Side-chain swaps in a minibinder against a GrpB family protein

The target was a bacterial GrpB family protein.

Target sequence: MEPSPRRVLQAVSDASARDWALIAARRGGGHEMGATPDKVAALLDTTRALDGIGAPHALIGGVAVGIHSGVPRATADTDIAVMSTFERAVIVQALTKAAFRLTGEFAHSANFRHPSGEPVQLVFDVAFDAMIGRAERFPIGTADVRIVRKADLIAMKERAAADPSRPRSKALRDRADVELLRGDVPDPDEGW

Starting binder sequence: QRRFPVDREFTPEEEARFASFFNEFFLGGGDDDEEAARRRARRYRSLSPEQRARFRWLLDLLD

The two are predicted to dock like this:
Amino acid sequence: MEPSPRRVLQAVSDASARDWALIAARRGGGHEMGATPDKVAALLDTTRALDGIGAPHALIGGVAVGIHSGVPRATADTDIAVMSTFERAVIVQALTKAAFRLTGEFAHSANFRHPSGEPVQLVFDVAFDAMIGRAERFPIGTADVRIVRKADLIAMKERAAADPSRPRSKALRDRADVELLRGDVPDPDEGW
Amino acid sequence: QRRFPVDREFTPEEEARFASFFNEFFLGGGDDDEEAARRRARRYRSLSPEQRARFRWLLDLLD
Repeated sequence: MEPSPRRVLQAVSDASARDWALIAARRGGGHEMGATPDKVAALLDTTRALDGIGAPHALIGGVAVGIHSGVPRATADTDIAVMSTFERAVIVQALTKAAFRLTGEFAHSANFRHPSGEPVQLVFDVAFDAMIGRAERFPIGTADVRIVRKADLIAMKERAAADPSRPRSKALRDRADVELLRGDVPDPDEGW
Repeated sequence: QRRFPVDREFTPEEEARFASFFNEFFLGGGDDDEEAARRRARRYRSLSPEQRARFRWLLDLLD
């Protein structure tokens, strides 16, 4: 039986929080009470903020792979594609009102920090607009999180892995992700 | 945190050209004959260095 999307997201979030704590301890900065990166809270708060302004969007990347495959996947970032035609200033204002801190704004992306410290990247590229339109809703906690379709992830990764200019290690990662998405995963205890 | 690799805004013409390339690269793949593959390769090679950097960045978002 596949684990729920909520459980998968929690596993990814817990692994990320441990990595963050180790980095902070190594730098001697000490961890201040109250703030621990929380990928679940960040995703739900982002979803609510974007839904509140009617901005079409979809979760992409390694978190999306993990949720679709039922196998948590190590990833540093939470990447959310937002419809490229939606007004950027309105999106930034909505996240800021939801207590996110804007940490960088670029031609096709904007980086934020959630109040928990979790980094979130919004991507505003026309390349994702069709996939956003086909995104599926997954109930996670109290929100319906929009996630790029499994079929779209497979198609993109298969084509990327076949590109001769793709570095070989990334092409192997893409092929492994396709096997996870199709349910061809052998032993879940290996290499995680 | 990753950042988009190009510091300037693209023109509407550049955006339309990139969108057309991206759609053919990913969504035109249902019929994968040699002529389609050659057309995609020509389209990729015609992209500016900046648009190729954008494309690579987009592929990395899948990770």

All structures and all changes in binding described here were computed, and none was checked by experiment.

1. Ala19Leu, in the binder's first helix, gave a predicted gain and became the reference, the design on which further swaps were made and judged. Alanine had only grazed the target's Val126, whereas leucine rested against both Val126 and Ala127. The longer side chain probably covered this small nonpolar patch better, although hydrogen bonds also shifted elsewhere.

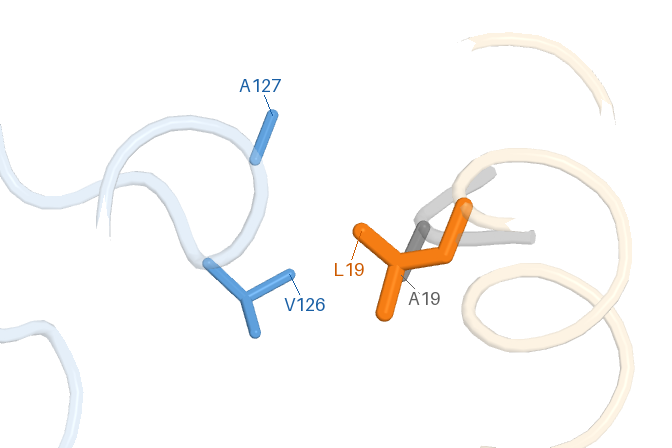
Ala19Leu beside target Val126 and Ala127, with the old side chain in gray, the new one in orange and target residues in blue. Dashes in these pictures mark polar contacts in a single prediction; the discussion ignores those that don't recur across predictions.

2. Leu19Pro + Phe25Gly, both in the first helix, brought a large predicted loss and were dropped. Proline kept contact with target Val126 but not Ala127. Phenylalanine had lain against target Arg159, Ala160 and Asp163, where glycine held nothing steadily. Both new residues tend to destabilize helices, so damage to the fold may have compounded the lost packing.

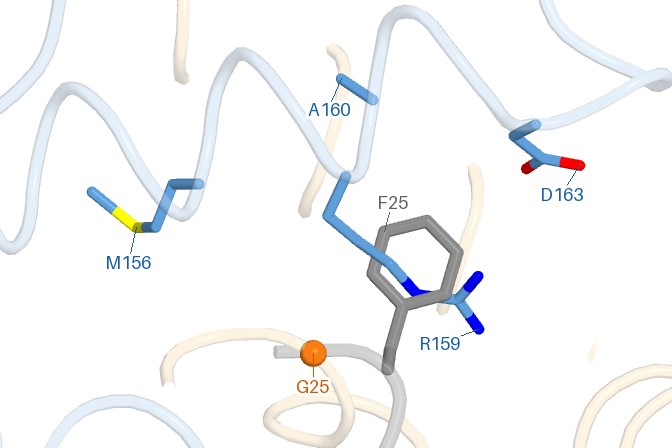
Phe25Gly with target Met156, Arg159, Ala160 and Asp163.

3. With Leu62Val, at the end of the third helix, the modelled interaction got weaker, and leucine stayed. Valine preserved the contact with target Met156 and the backbone hydrogen bond to Lys157, and even added Leu153. These local contacts did not explain the loss, though valine's lower preference for helices may have contributed.

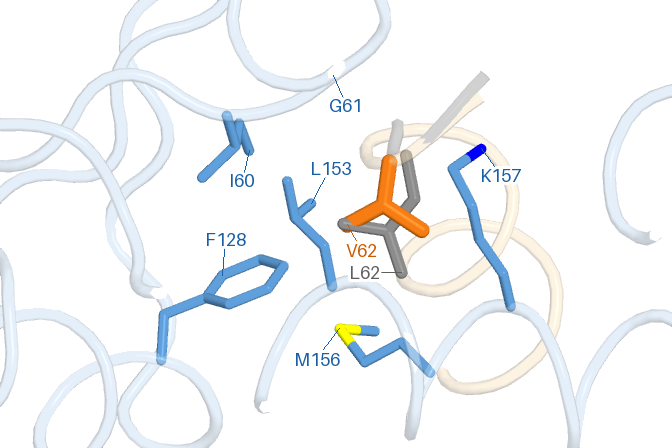
Leu62Val among target Ile60, Phe128, Leu153, Met156 and Lys157.

4. Phe4Lys + Leu59Phe was predicted to diminish binding greatly and was not kept. In the binder's opening loop, lysine gave up phenylalanine's contacts with target Ala107, His108 and Ser109. In the third helix, the new ring retained leucine's partners, target Ala160 and Arg166, and added Met156 and Asp163. Touching more residues there did not rescue the pair, and this round alone could not divide the blame.

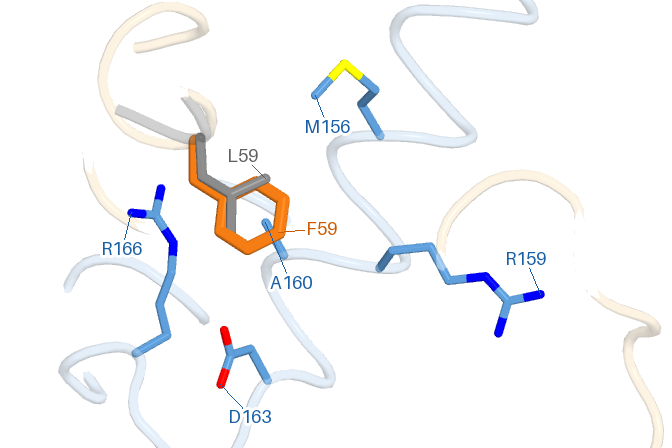
Leu59Phe near target Met156, Ala160, Asp163 and Arg166.

5. Arg3Tyr + Arg54Phe produced a large predicted loss, leaving the reference unchanged. Tyrosine, in the opening loop, stayed on target Phe106 and also reached Asn111. Phenylalanine, in the third helix, lay against target His108 and Asp125 but could not reproduce arginine's salt bridge to that aspartate. Depriving a carboxylate of its partner was one plausible cost.

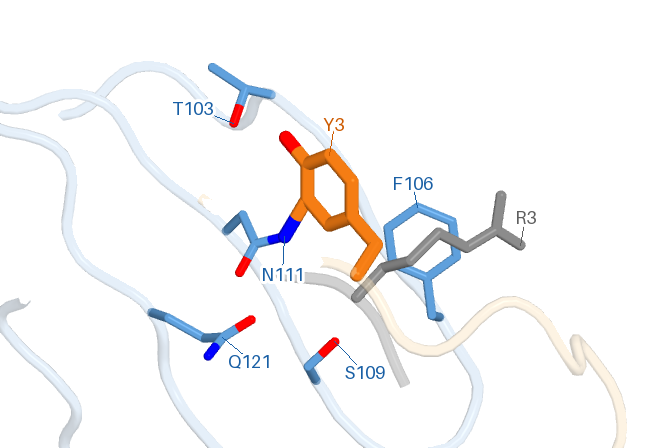
Arg3Tyr with target Phe106, Ser109, Asn111 and Gln121.

6. Leu62Tyr + Asp63Trp, at the binder's C terminus, made the modelled interaction much weaker and was discarded. Leucine had touched target Met156, while aspartate had formed salt bridges with target Lys157 and Arg166. The variant could not be placed reliably, so its contacts were unknown. Two bulky rings may have been hard to accommodate at this highly charged site.

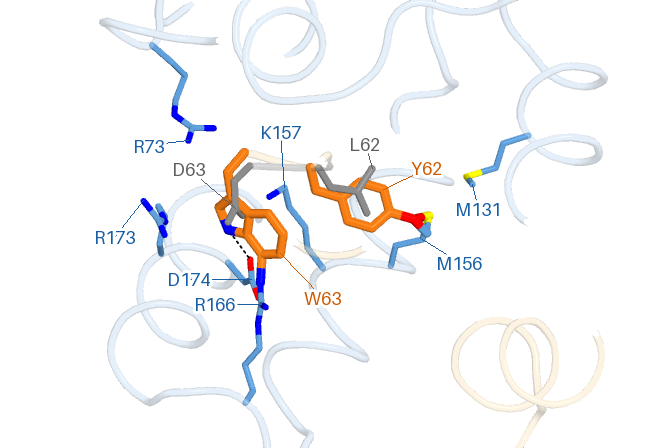
Leu62Tyr + Asp63Trp with target Arg73, Met156, Lys157, Arg166 and Arg173.

7. Phe4Lys + Phe25Tyr was predicted to boost binding, and both swaps entered the reference. Tyrosine kept the ring against target Arg159 and Asp163 and added a hydrogen bond to Asp163, as its hydroxyl group allows. Lysine again had no lasting contact, but binder Asp7 now engaged target Phe106 and the backbone of Ala107. Either the new bond or the rearranged loop could have helped. Since Phe4Lys was tolerated here, suspicion for round 4 moved toward Leu59Phe or that particular combination.

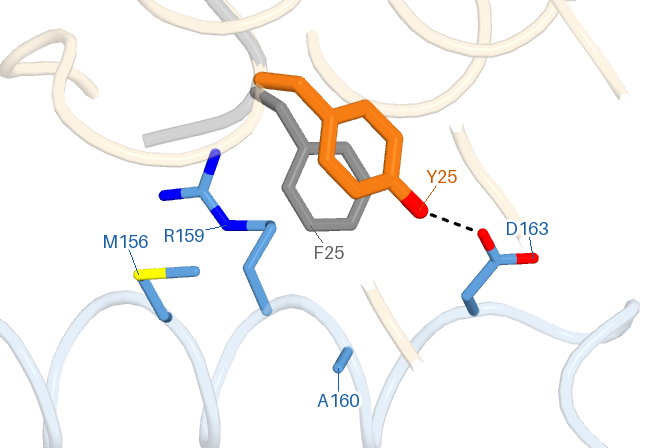
Phe25Tyr beside target Met156, Arg159, Ala160 and Asp163.

8. Trp57Gln, in the third helix, led to a predicted loss, so tryptophan remained. Its indole ring had covered target Ser109 and Val123, while glutamine found no stable partner. A smaller, flexible, polar side chain was probably a poor substitute for a broad surface over the valine.

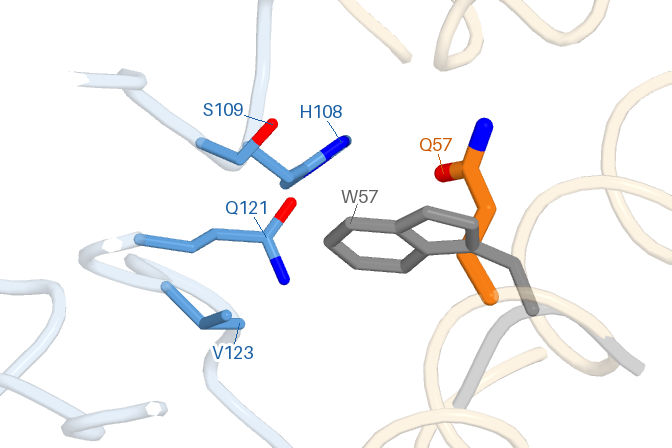
Trp57Gln with target His108, Ser109, Gln121 and Val123.

9. After Leu27Phe + Leu61Met the modelled interaction got stronger, and this variant became the reference. At the end of the first helix, leucine had only brushed target Arg134 and Ala155; phenylalanine settled against Met131, Asp152, Ala155 and Met156. In the third helix, methionine kept leucine's partners, target Val123 and Phe128. The contacts suggested that the ring mattered more, by filling a largely nonpolar patch, but neither swap was tested alone.

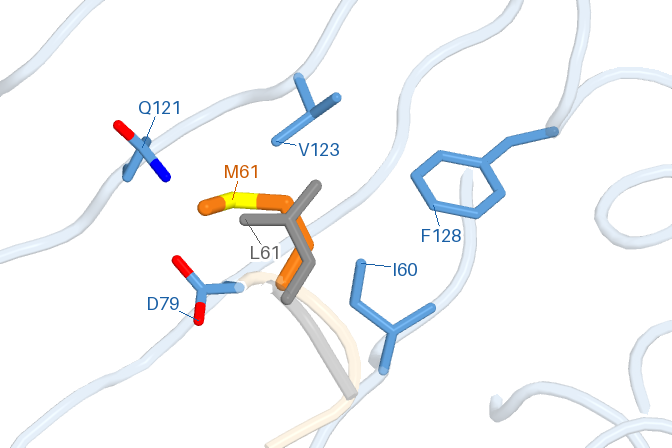
Leu61Met among target Ile60, Asp79, Gln121, Val123 and Phe128.

10. Arg54Phe, this time by itself, was predicted to diminish binding and was rejected. As in round 5, a salt bridge to target Asp125 gave way to ring packing against His108 and Asp125. The isolated swap supported the inference that this position was better served by a complementary charge than by an aromatic surface.

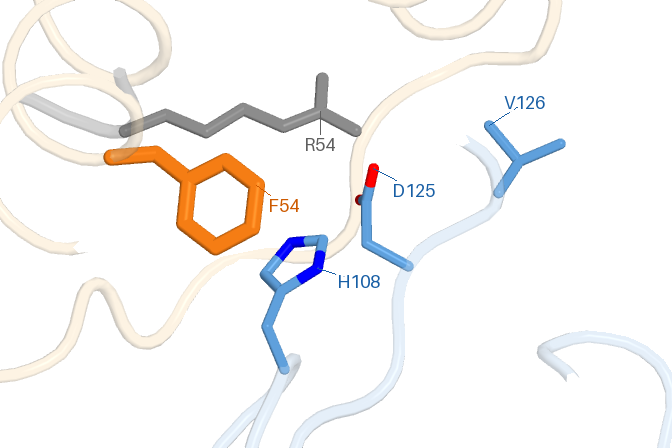
Arg54Phe beside target His108, Asp125 and Val126.

11. Glu15Ile + Met61Asn caused a large predicted loss and went no further. The glutamate, in the first helix, had only skimmed target His108 and Val126, whereas methionine had nestled against Val123 and Phe128. No trustworthy bound arrangement emerged for the variant. A short polar amide facing two hydrophobic residues was the likelier problem, although an effect of the isoleucine could not be excluded.

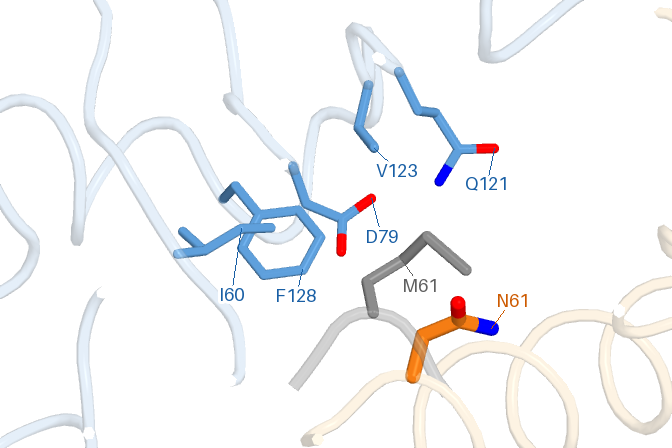
Met61Asn with target Ile60, Asp79, Gln121, Val123 and Phe128.

12. Gly29Ala + Trp57Phe left predicted binding about the same, and the reference stood. In the loop after the first helix, glycine had made glancing contact with target Arg159, and alanine made none that persisted. Phenylalanine covered target Ser109 and Val123, as tryptophan had. Set beside the glutamine of round 8, this suggested that either aromatic ring could supply the packing at binder position 57.

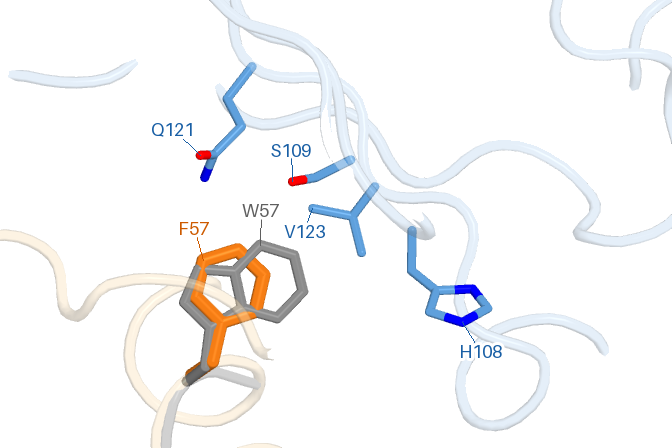
Trp57Phe near target His108, Ser109, Gln121 and Val123.

13. Leu59Glu made little difference to the modelled interaction and was not adopted. Leucine had leaned on target Arg166. Glutamate kept that contact, added a salt bridge to it and touched Ala160, but also approached the negative charge of target Asp163. Attraction and repulsion may have roughly cancelled, and salt bridges were also gained and lost elsewhere.

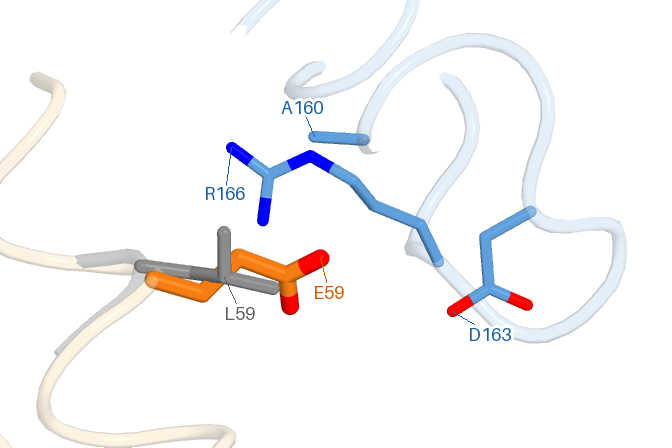
Leu59Glu with target Ala160, Asp163 and Arg166.

14. Phe22Trp + Glu24Phe, both in the first helix, was predicted to diminish binding sharply and was set aside. Binder Phe22 had sat against target Ala127, Met131 and Met156, while binder Glu24 had hardly reached target Arg159. The variant's placement was too uncertain to assign contacts. Tryptophan may have been too large for its site, or replacing a peripheral charge with a hydrophobic ring may have been costly.

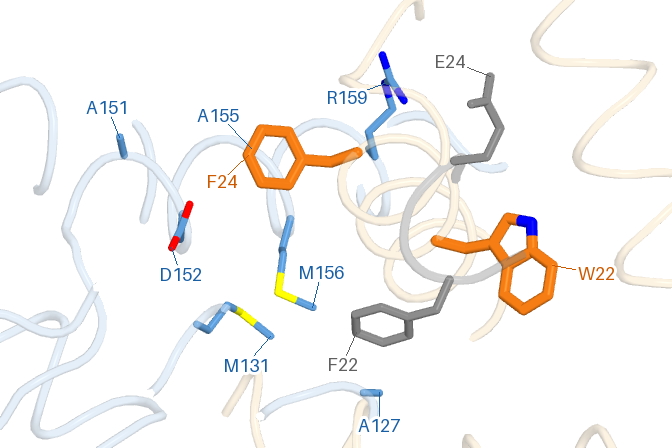
Phe22Trp + Glu24Phe, overlaid on the reference pose, with target Ala127, Met131, Met156 and Arg159.

15. With Phe27Met + Leu62Arg the modelled interaction got weaker, and neither swap was retained. Methionine only grazed target Arg134, Asp152 and Arg159, in place of the ring's broad packing. Arginine kept leucine's contacts with target Met156 and Lys157 and gained a salt bridge to Asp174, but brought its charge close to Lys157 and Arg166. Lost packing and repulsion were both plausible causes.

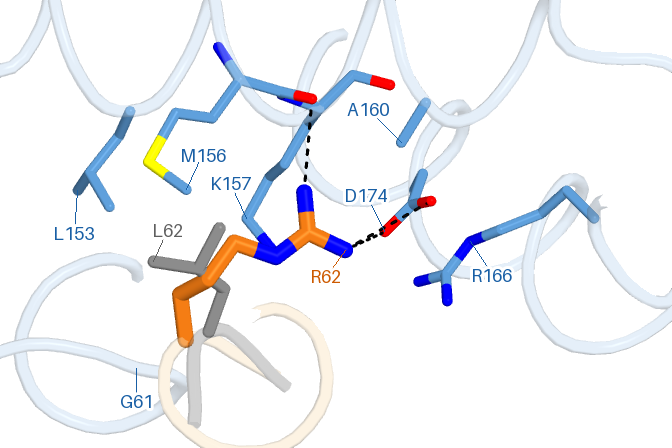
Leu62Arg among target Met156, Lys157, Arg166 and Asp174.

16. Pro5Asp + Ala53Gln yielded no clear predicted gain or loss, so the reference was kept. In the opening loop, proline's packing against target Phe106 was exchanged for aspartate's contacts with His108 and Ser109, including hydrogen bonds. Binder position 53, in the third helix, had no steady partner before or after. The new bonds may merely have repaid the lost packing and the cost of stripping water from a carboxylate.

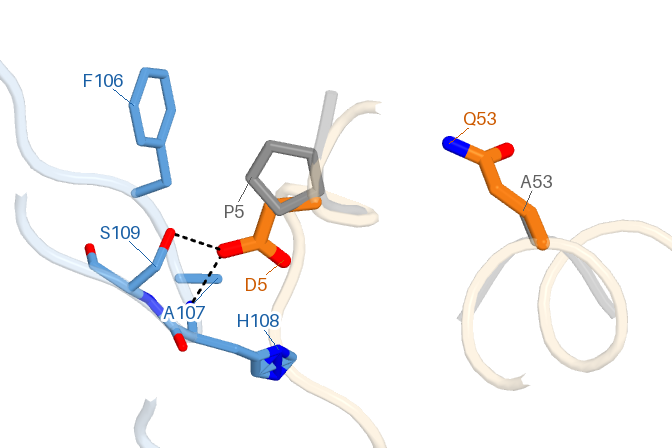
Pro5Asp + Ala53Gln with target Phe106, Ala107, His108 and Ser109.

17. Tyr25Phe + Phe27Leu, which restored two starting residues, gave a predicted loss and was not carried forward. Phenylalanine still lay against target Arg159 and Asp163 but lacked the hydrogen bond to Asp163. Leucine let go of target Met131, Asp152, Ala155 and Met156. Because binder Lys4 and Met61 stayed in place, the round supported the joint value of Tyr25 and Phe27, without separating their shares.

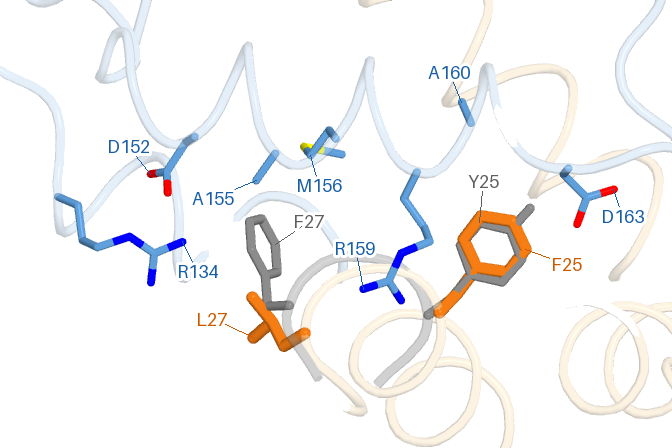
Tyr25Phe + Phe27Leu beside target Asp152, Ala155, Met156, Arg159 and Asp163.

18. Phe27Val + Gly30Tyr was predicted to diminish binding, and the reference held. Valine made a backbone hydrogen bond to target Arg159 but lost the ring's packing around Met131 and Met156. In the following loop, tyrosine scarcely touched target Arg159, much like glycine. Valine was probably too short to fill the site, although replacing a flexible glycine could also have strained the loop.

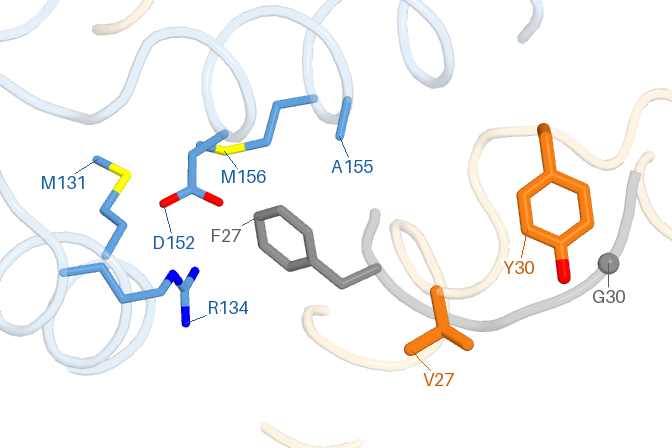
Phe27Val + Gly30Tyr with target Met131, Arg134, Asp152, Ala155 and Met156.

The best design overall was the reference from round 9, carrying Phe4Lys + Ala19Leu + Phe25Tyr + Leu27Phe + Leu61Met. It showed a large predicted gain over the start, and its interface was modelled with confidence.

Final binder sequence: QRRKPVDREFTPEEEARFLSFFNEYFFGGGDDDEEAARRRARRYRSLSPEQRARFRWLLDMLD

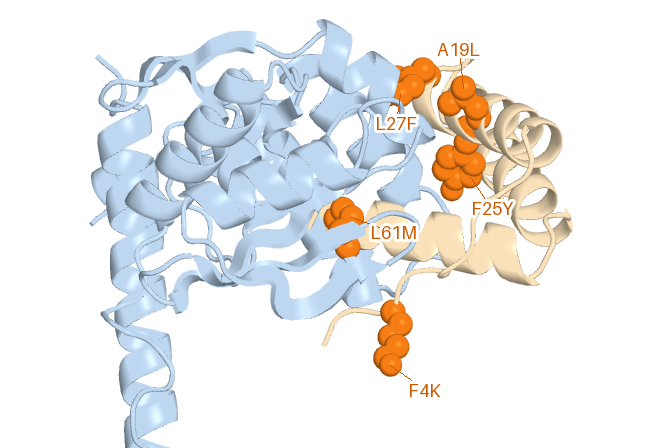
The whole final complex, with the target in pale blue, the binder in pale orange and side chains that differ from the start as orange spheres.

The predictions favored an interface carried mainly by the binder's first and third helices. In the first, they favored Leu19 against target Val126, Phe22 against target Ala127, Met131 and Met156, and Tyr25 for both packing and a hydrogen bond at target Asp163. Binder Phe27 covered the patch around the two target methionines in a way that leucine, methionine and valine did not, though this position was always changed alongside another.

In the third helix, they favored a positive Arg54 opposite target Asp125, an aromatic ring at position 57 over target Ser109 and Val123, a nonpolar methionine or leucine at 61 against target Val123 and Phe128, and leucine at 62 beside target Met156. The acidic Asp63 that followed paired with target Arg73 and Arg173. Binder position 59 accepted leucine or glutamate, and the opening loop tolerated some exchange of contacts.

The predictions argued against shrinking the main packing residues, putting polar amides on the hydrophobic surface around target Val123, or trading the Asp125 salt bridge for a ring. On the less certain evidence of paired swaps, they also disfavored proline and glycine within the first helix, and added aromatic bulk at binder positions 22, 24, 59, 62 and 63.